Designing a minibinder against the toxin HicA

The target was HicA, the toxin of a bacterial toxin-antitoxin pair. Its sequence, possibly a single domain, was: MQYQYCMGKRDKLLAQMRTAPQNVTYDELFALCIDVFGQARQNAGSHAKFQTPWPGPRINIQKGSGGKAKQYQVGQVLAAIERMEGESP

The site combined a proline-rich loop, P55 to R58, with K70 and the helix carrying Y72 and Q76.

The starting design was a helical minibinder of 69 residues: MSEENREFAESIIEQGLEEGNSPEIMAEFLRPLPEYLREAVEAFVAYGLSVNEEARRYAEQIAALLAAQ

In silico complex, binder last:
């Protein structure tokens, strides 16, 4: 079951995004976004955009220094995931 | 303004314009983000860091909506 692997890693990664976002790698964030938002539009393996189910800018992630995600993009993704999980009816 | 905050503010303004998001939609997107990111957009407008009049006006509208909270 693909979801089981994603759910376990997802919870651990979400905790890292809350406590130490500077340690989140681009590759980890990309995999999370695939699991949450689905198919990406990826340019050259260092940028990816994901559609959200609500109006607003697409989720954009970029590889930063040392292969880390940009902290502000980690914050955007975390907020989007929390909205999806906490969204009322 | 830090380089990261400037980068965020420029990129999100450009993205919002390019994707056709209204200032109201952008304000709603920005509101749940960490405070320093919202402040970066407001600072971007206040310091006149945009060289594009359309982007400046758009960012001003977003900042005004955020301040009205």
């Amino acid at each position: 079951m693909q979801y089981q692997y994603c759910m376990g890693k997802r919870d651990k990664l979400l905790a890292q995004m809350r406590t130490a976002p500077q340690n989140v790698t681009y590759d980890e964030l990309f995999a999370l976004c695939i699991d949450v938002f689905g198919q990406a539009r990826q340019n050259a393996g260092s940028h990816a955009k994901f559609q959200t189910p609500w109006p607003g800018p697409r989720i954009n992630i970029q590889k930063g220094s040392g292969g880390k995600a940009k902290q502000y993009q980690v914050g955007q993704v975390l907020a989007a995931i929390e909205r999806m999980e906490g969204e009322s009816p | 303004m830090s380089e990261e905050n400037r980068e965020f503010a420029e990129s999100i303004i450009e993205q919002g314009l390019e994707e056709g998001n209204s200032p109201e939609i952008m304000a709603e997107f920005l509101r749940p983000l960490p405070e320093y990111l919202r402040e970066a957009v407001e600072a971007f407008v206040a310091y006149g860091l945009s060289v594009n009049e359309e982007a400046r006006r758009y960012a001003e509208q977003i900042a005004a909506l955020l301040a009205a909270q």

All structures and binding outcomes described here came from computation, and none was measured. Each mutant was made from the best design so far, the incumbent, and compared with it.

1. The double mutation Q15→I and L33→F had a negative predicted effect. Binder Q15, in helix 1, had rested against target P57 and hydrogen-bonded to the R58 backbone, while binder loop residue L33 had met target Q76. The mutant could not be placed reliably. Isoleucine's inability to form that bond or phenylalanine's bulk could have been responsible.

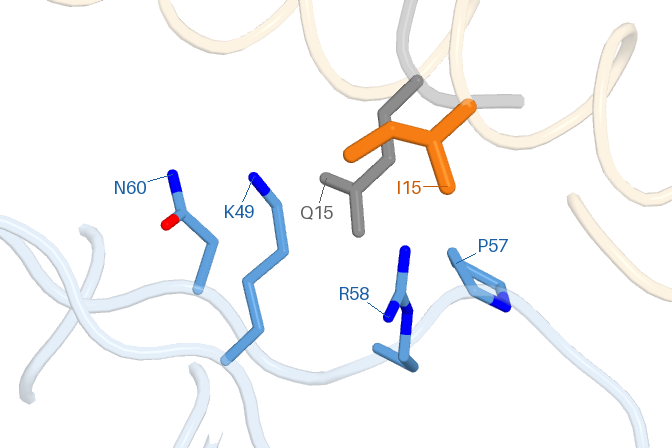
Binder Q15→I near target K49, P57, R58 and N60, with the old side chain gray, the new one orange and target residues blue. Here and below, any dashes link polar atoms that lie close in one sampled model; the text counts only contacts that most of the models share.

2. F8→D, in helix 1, left computed binding about the same. Aspartate kept the contact with target Y72 and added a salt bridge to K70. Other contacts rearranged, with binder I12 moving from target P57 to Y72 and binder I25 leaving target P55. Gains and losses may have cancelled, and the mutation was not kept.

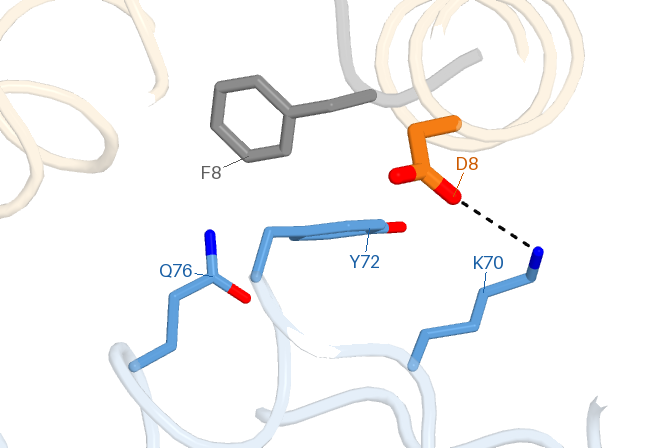
Binder F8→D with target K70, Y72 and Q76.

3. With I25→K, the modelled interaction got weaker. This helix 2 isoleucine had lain against target P55, and the lysine mutant had no dependable binding mode. A flexible, charged side chain was probably a poor partner for the nonpolar proline ring.

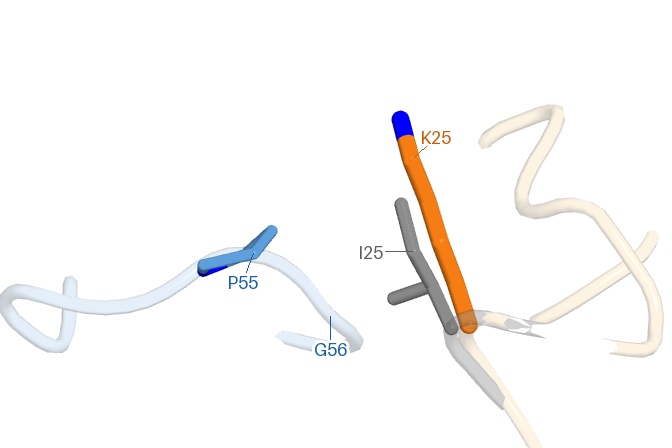
Binder I25→K beside target P55 and G56.

4. Y36→F was predicted to be harmless, but brought no gain. The binder's loop tyrosine had only grazed target Y72, and phenylalanine made no lasting contact. The hydroxyl apparently contributed little in this design.

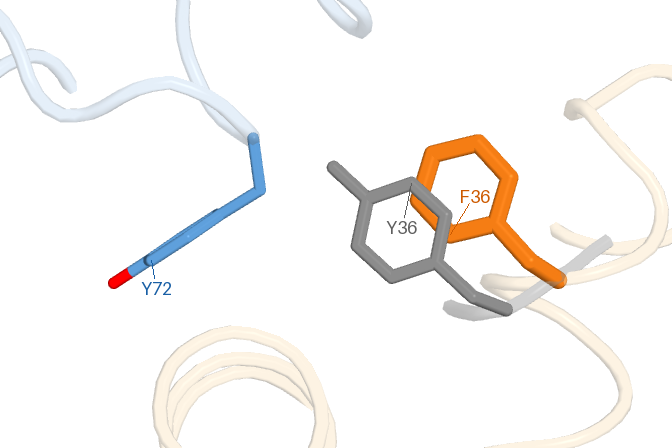
Binder Y36→F near target Y72.

5. Y36→K made no appreciable difference to computed binding. Lysine found no regular partner, although binder E4 gained contact with target Q71. Even the aromatic ring seemed dispensable at this stage, and the starting design remained the incumbent.

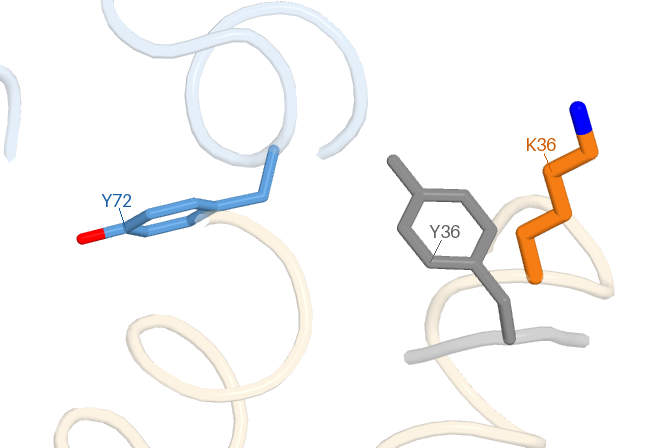
Binder Y36→K near target Y72.

6. Computed binding went down with L33→V. The binder's leucine had leaned on target Q76, and the mutant gave an uncertain complex. Valine, shorter and branched nearer the backbone, may have been unable to reach the target helix.

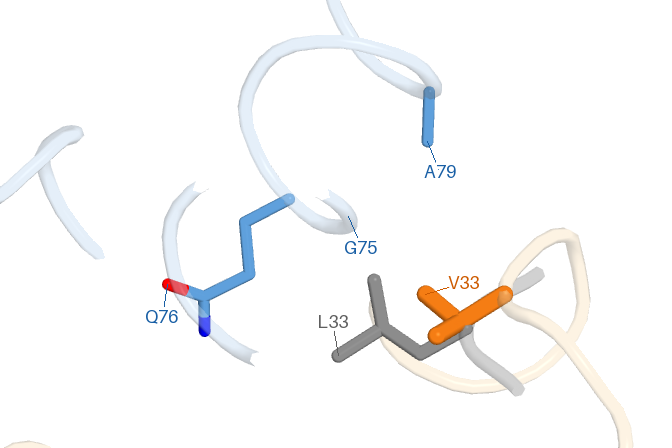
Binder L33→V with target G75, Q76 and A79.

7. Together, E7→I and F8→V were predicted to be harmful. These helix 1 residues had supplied a salt bridge to target K70 and aromatic packing against Y72, respectively. No trustworthy placement emerged without them. Losing the charge, the ring or both could have explained the decline.

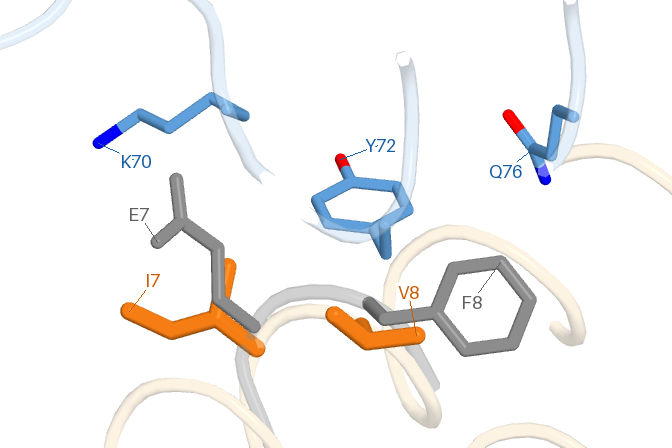
Binder E7→I and F8→V with target K70, Y72 and Q76.

8. F29→Q weakened the modelled interaction. From helix 2, the phenylalanine had touched both target P57 and Q76, spanning the loop and helix of the site. The mutant's position was unresolved, suggesting that a polar amide could not replace that broad hydrophobic surface.

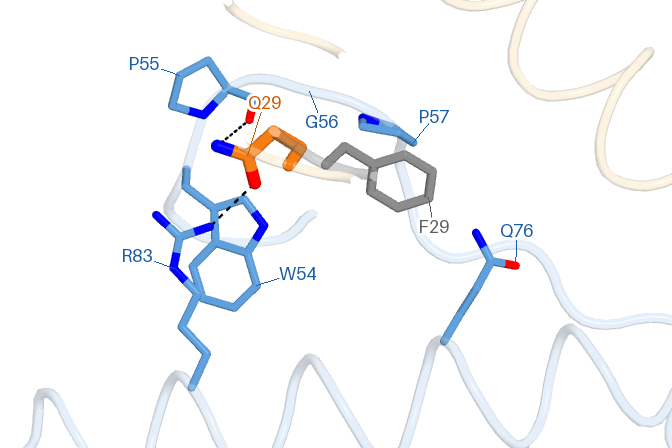
Binder F29→Q among target W54, P55, G56, P57, Q76 and R83.

9. With I25→V and P32→A, both in helix 2, computed binding went up sharply. Valine preserved the contact with target P55, and alanine brushed target A79 where proline had made no consistent contact. Binder E7 gained a hydrogen bond to target Y72, and binder P34 and L37 settled against target G75. Removing the rigid proline may have let the adjoining loop fit more closely, but neither mutation was tested alone. This mutant became the incumbent.

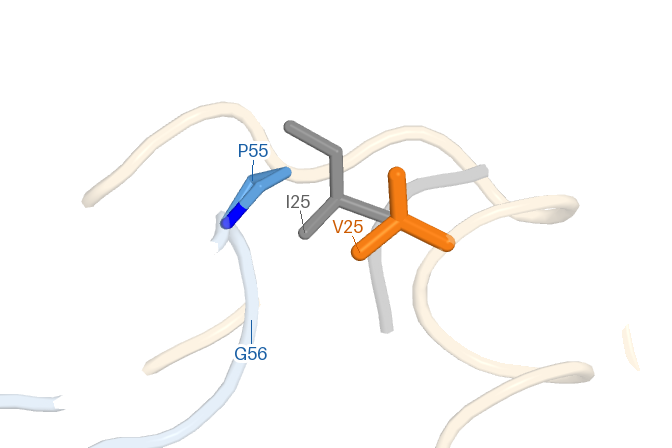
Binder I25→V beside target P55 and G56.

10. The predicted effect of E7→W, F29→Y and Y36→T was strongly negative. Tryptophan still touched target Y72 but lost the hydrogen bond to it and the salt bridge to K70. Binder Y29 retained target P57 but not Q76. In the new incumbent, binder Y36 had hydrogen-bonded to the target M17 backbone and contacted R18, P21, Q71 and G75, and threonine held none of these. The whole binder also shifted, so the damage could not be assigned to one mutation.

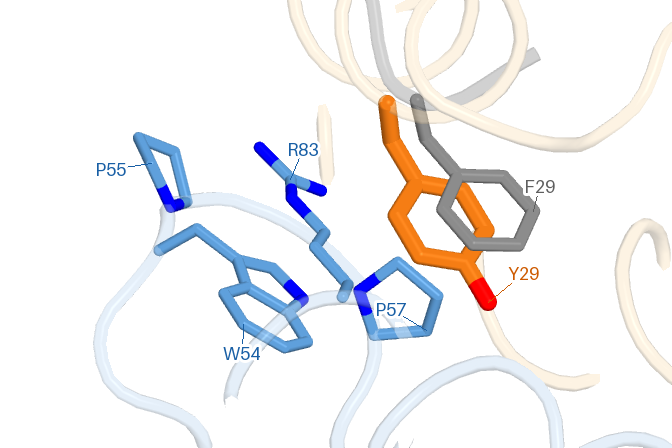
Binder F29→Y, with the old binder overlaid on the new pose, near target W54, P55, P57 and R83.

11. I12→M, in helix 1, was predicted to be helpful. Both side chains sat against target P57, so the contacts alone did not explain the gain. The more flexible methionine perhaps fitted the ring better. It joined V25 and A32 in the incumbent.

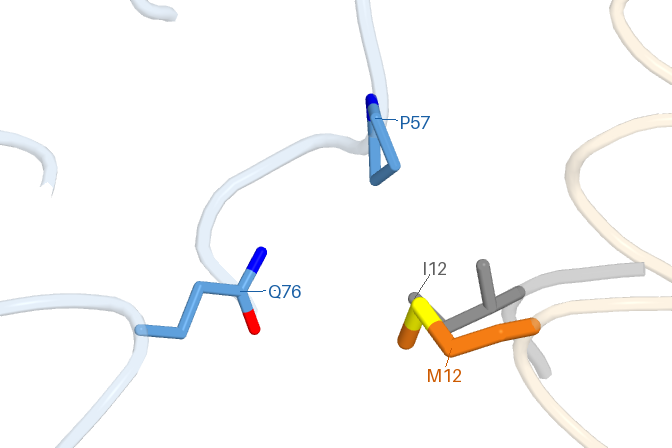
Binder I12→M with target P57 and Q76.

12. E4→L lowered computed binding. Early in helix 1, the glutamate had hydrogen-bonded to the target Q71 backbone and pressed against Y72, which leucine scarcely reached. Binder E19 and N21 gained contacts with the target loop, while binder M12, L33 and Y36 lost contacts. The missing hydrogen bond may have mattered in this background, and the mutant was dropped.

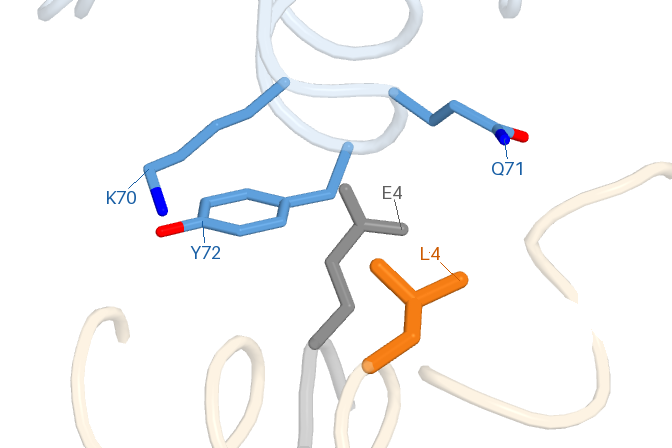
Binder E4→L with target K70, Q71 and Y72.

13. The combination of P23→V, E42→R and A46→E had a roughly neutral predicted effect. Binder position 23 in helix 2 and positions 42 and 46 in helix 3 made no persistent target contact before or after, which probably explained the tolerance. The incumbent stayed.

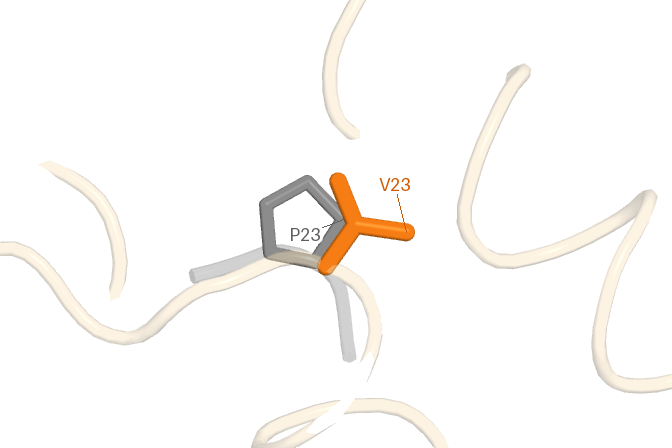
Binder P23→V, with no target residue close enough to draw.

14. The modelled interaction got much weaker with F8→R. The binder's phenylalanine had packed against target Y72, and the mutant could not be positioned with confidence. Since aspartate had been tolerated in the starting design, ring loss alone seemed an incomplete explanation. Arginine's length, or its positive charge near target K70, was a plausible cause.

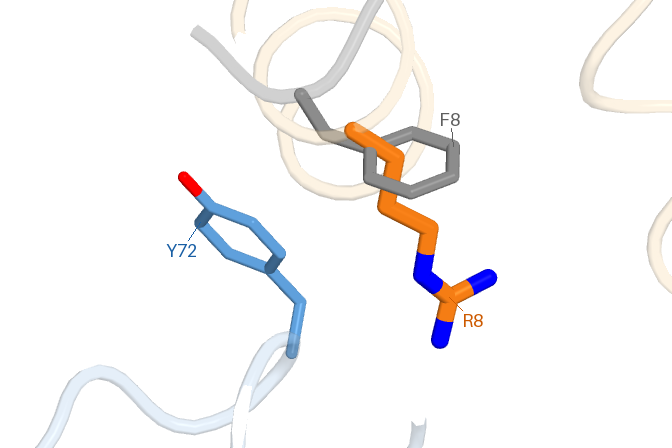
Binder F8→R beside target Y72.

15. F8→Y with N21→L was predicted to be very harmful. Tyrosine still met target Y72, and the loop leucine touched target P57 as well as G56, the asparagine's partner. Farther away, binder P34 lost target L78 and binder Y36 lost target R18. These modest changes did not readily explain so large a fall, and the two mutations were never separated.

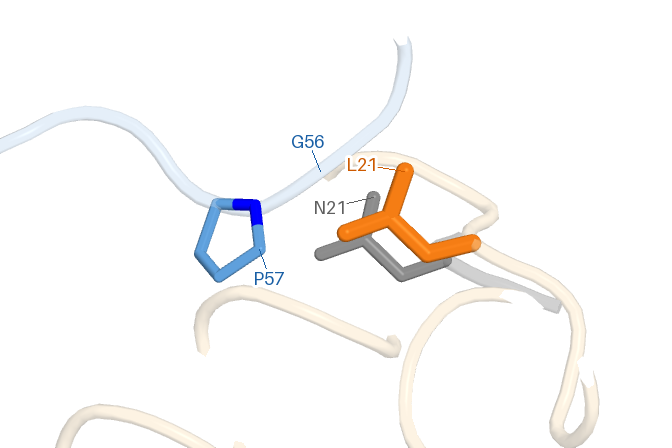
Binder N21→L beside target G56 and P57.

16. E4→L, I13→V and P23→V together had a positive predicted effect. Leucine packed against target Q71, replacing glutamate's backbone hydrogen bond and Y72 contact, while positions 13 and 23 remained without stable target contacts. Binder S11, Q15 and E19 gained hydrogen bonds to target Y72, N60 and the R58 backbone, respectively. These may have outweighed the contacts lost by binder L33 and Y36. E4→L alone had been unfavorable and P23→V had appeared in a neutral mutant, so I13→V or the combination may have adjusted helix 1. All three were kept.

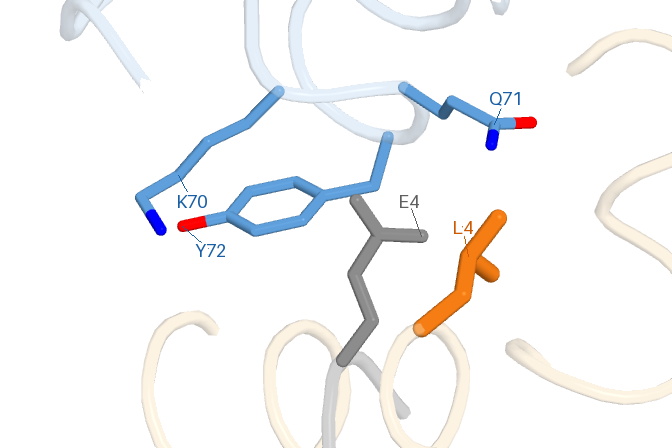
Binder E4→L with target K70, Q71 and Y72.

The best design carried E4→L, I12→M, I13→V, P23→V, I25→V and P32→A. Its computed binding was far stronger than that of the starting design, and its interface was predicted with confidence. Its sequence was: MSELNREFAESMVEQGLEEGNSVEVMAEFLRALPEYLREAVEAFVAYGLSVNEEARRYAEQIAALLAAQ

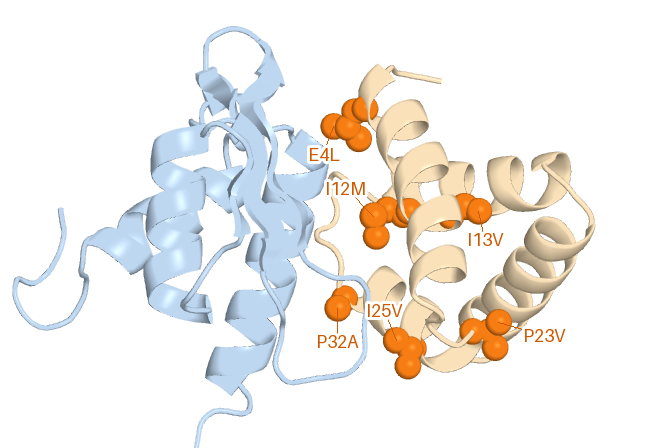
The final complex, with the target pale blue, the binder pale orange and side chains that differ from the start as orange spheres.

At the target's P55 to R58 loop, the predictions favored nonpolar binder side chains: V25 against P55, and M12, M26 and F29 against P57, with the aromatic F29 also reaching Q76. Polar contacts surrounded this patch. Binder E7, E19 and E28 formed salt bridges with target K70, R58 and R83, and binder S11 and Q15 supplied hydrogen bonds.

Along the target helix, the favored design set binder F8 against Y72 and gathered binder P34, Y36 and L37 around G75, whose lack of a side chain probably allowed a close approach. Alanine at binder position 32 and leucine at position 4 were favored only as parts of combinations. The predictions argued against positive charge at binder positions 8 and 25, a polar amide at 29 and a shorter side chain at 33. Mutants that replaced E7, Q15 or N21 also fared worse in the models, though always alongside other mutations.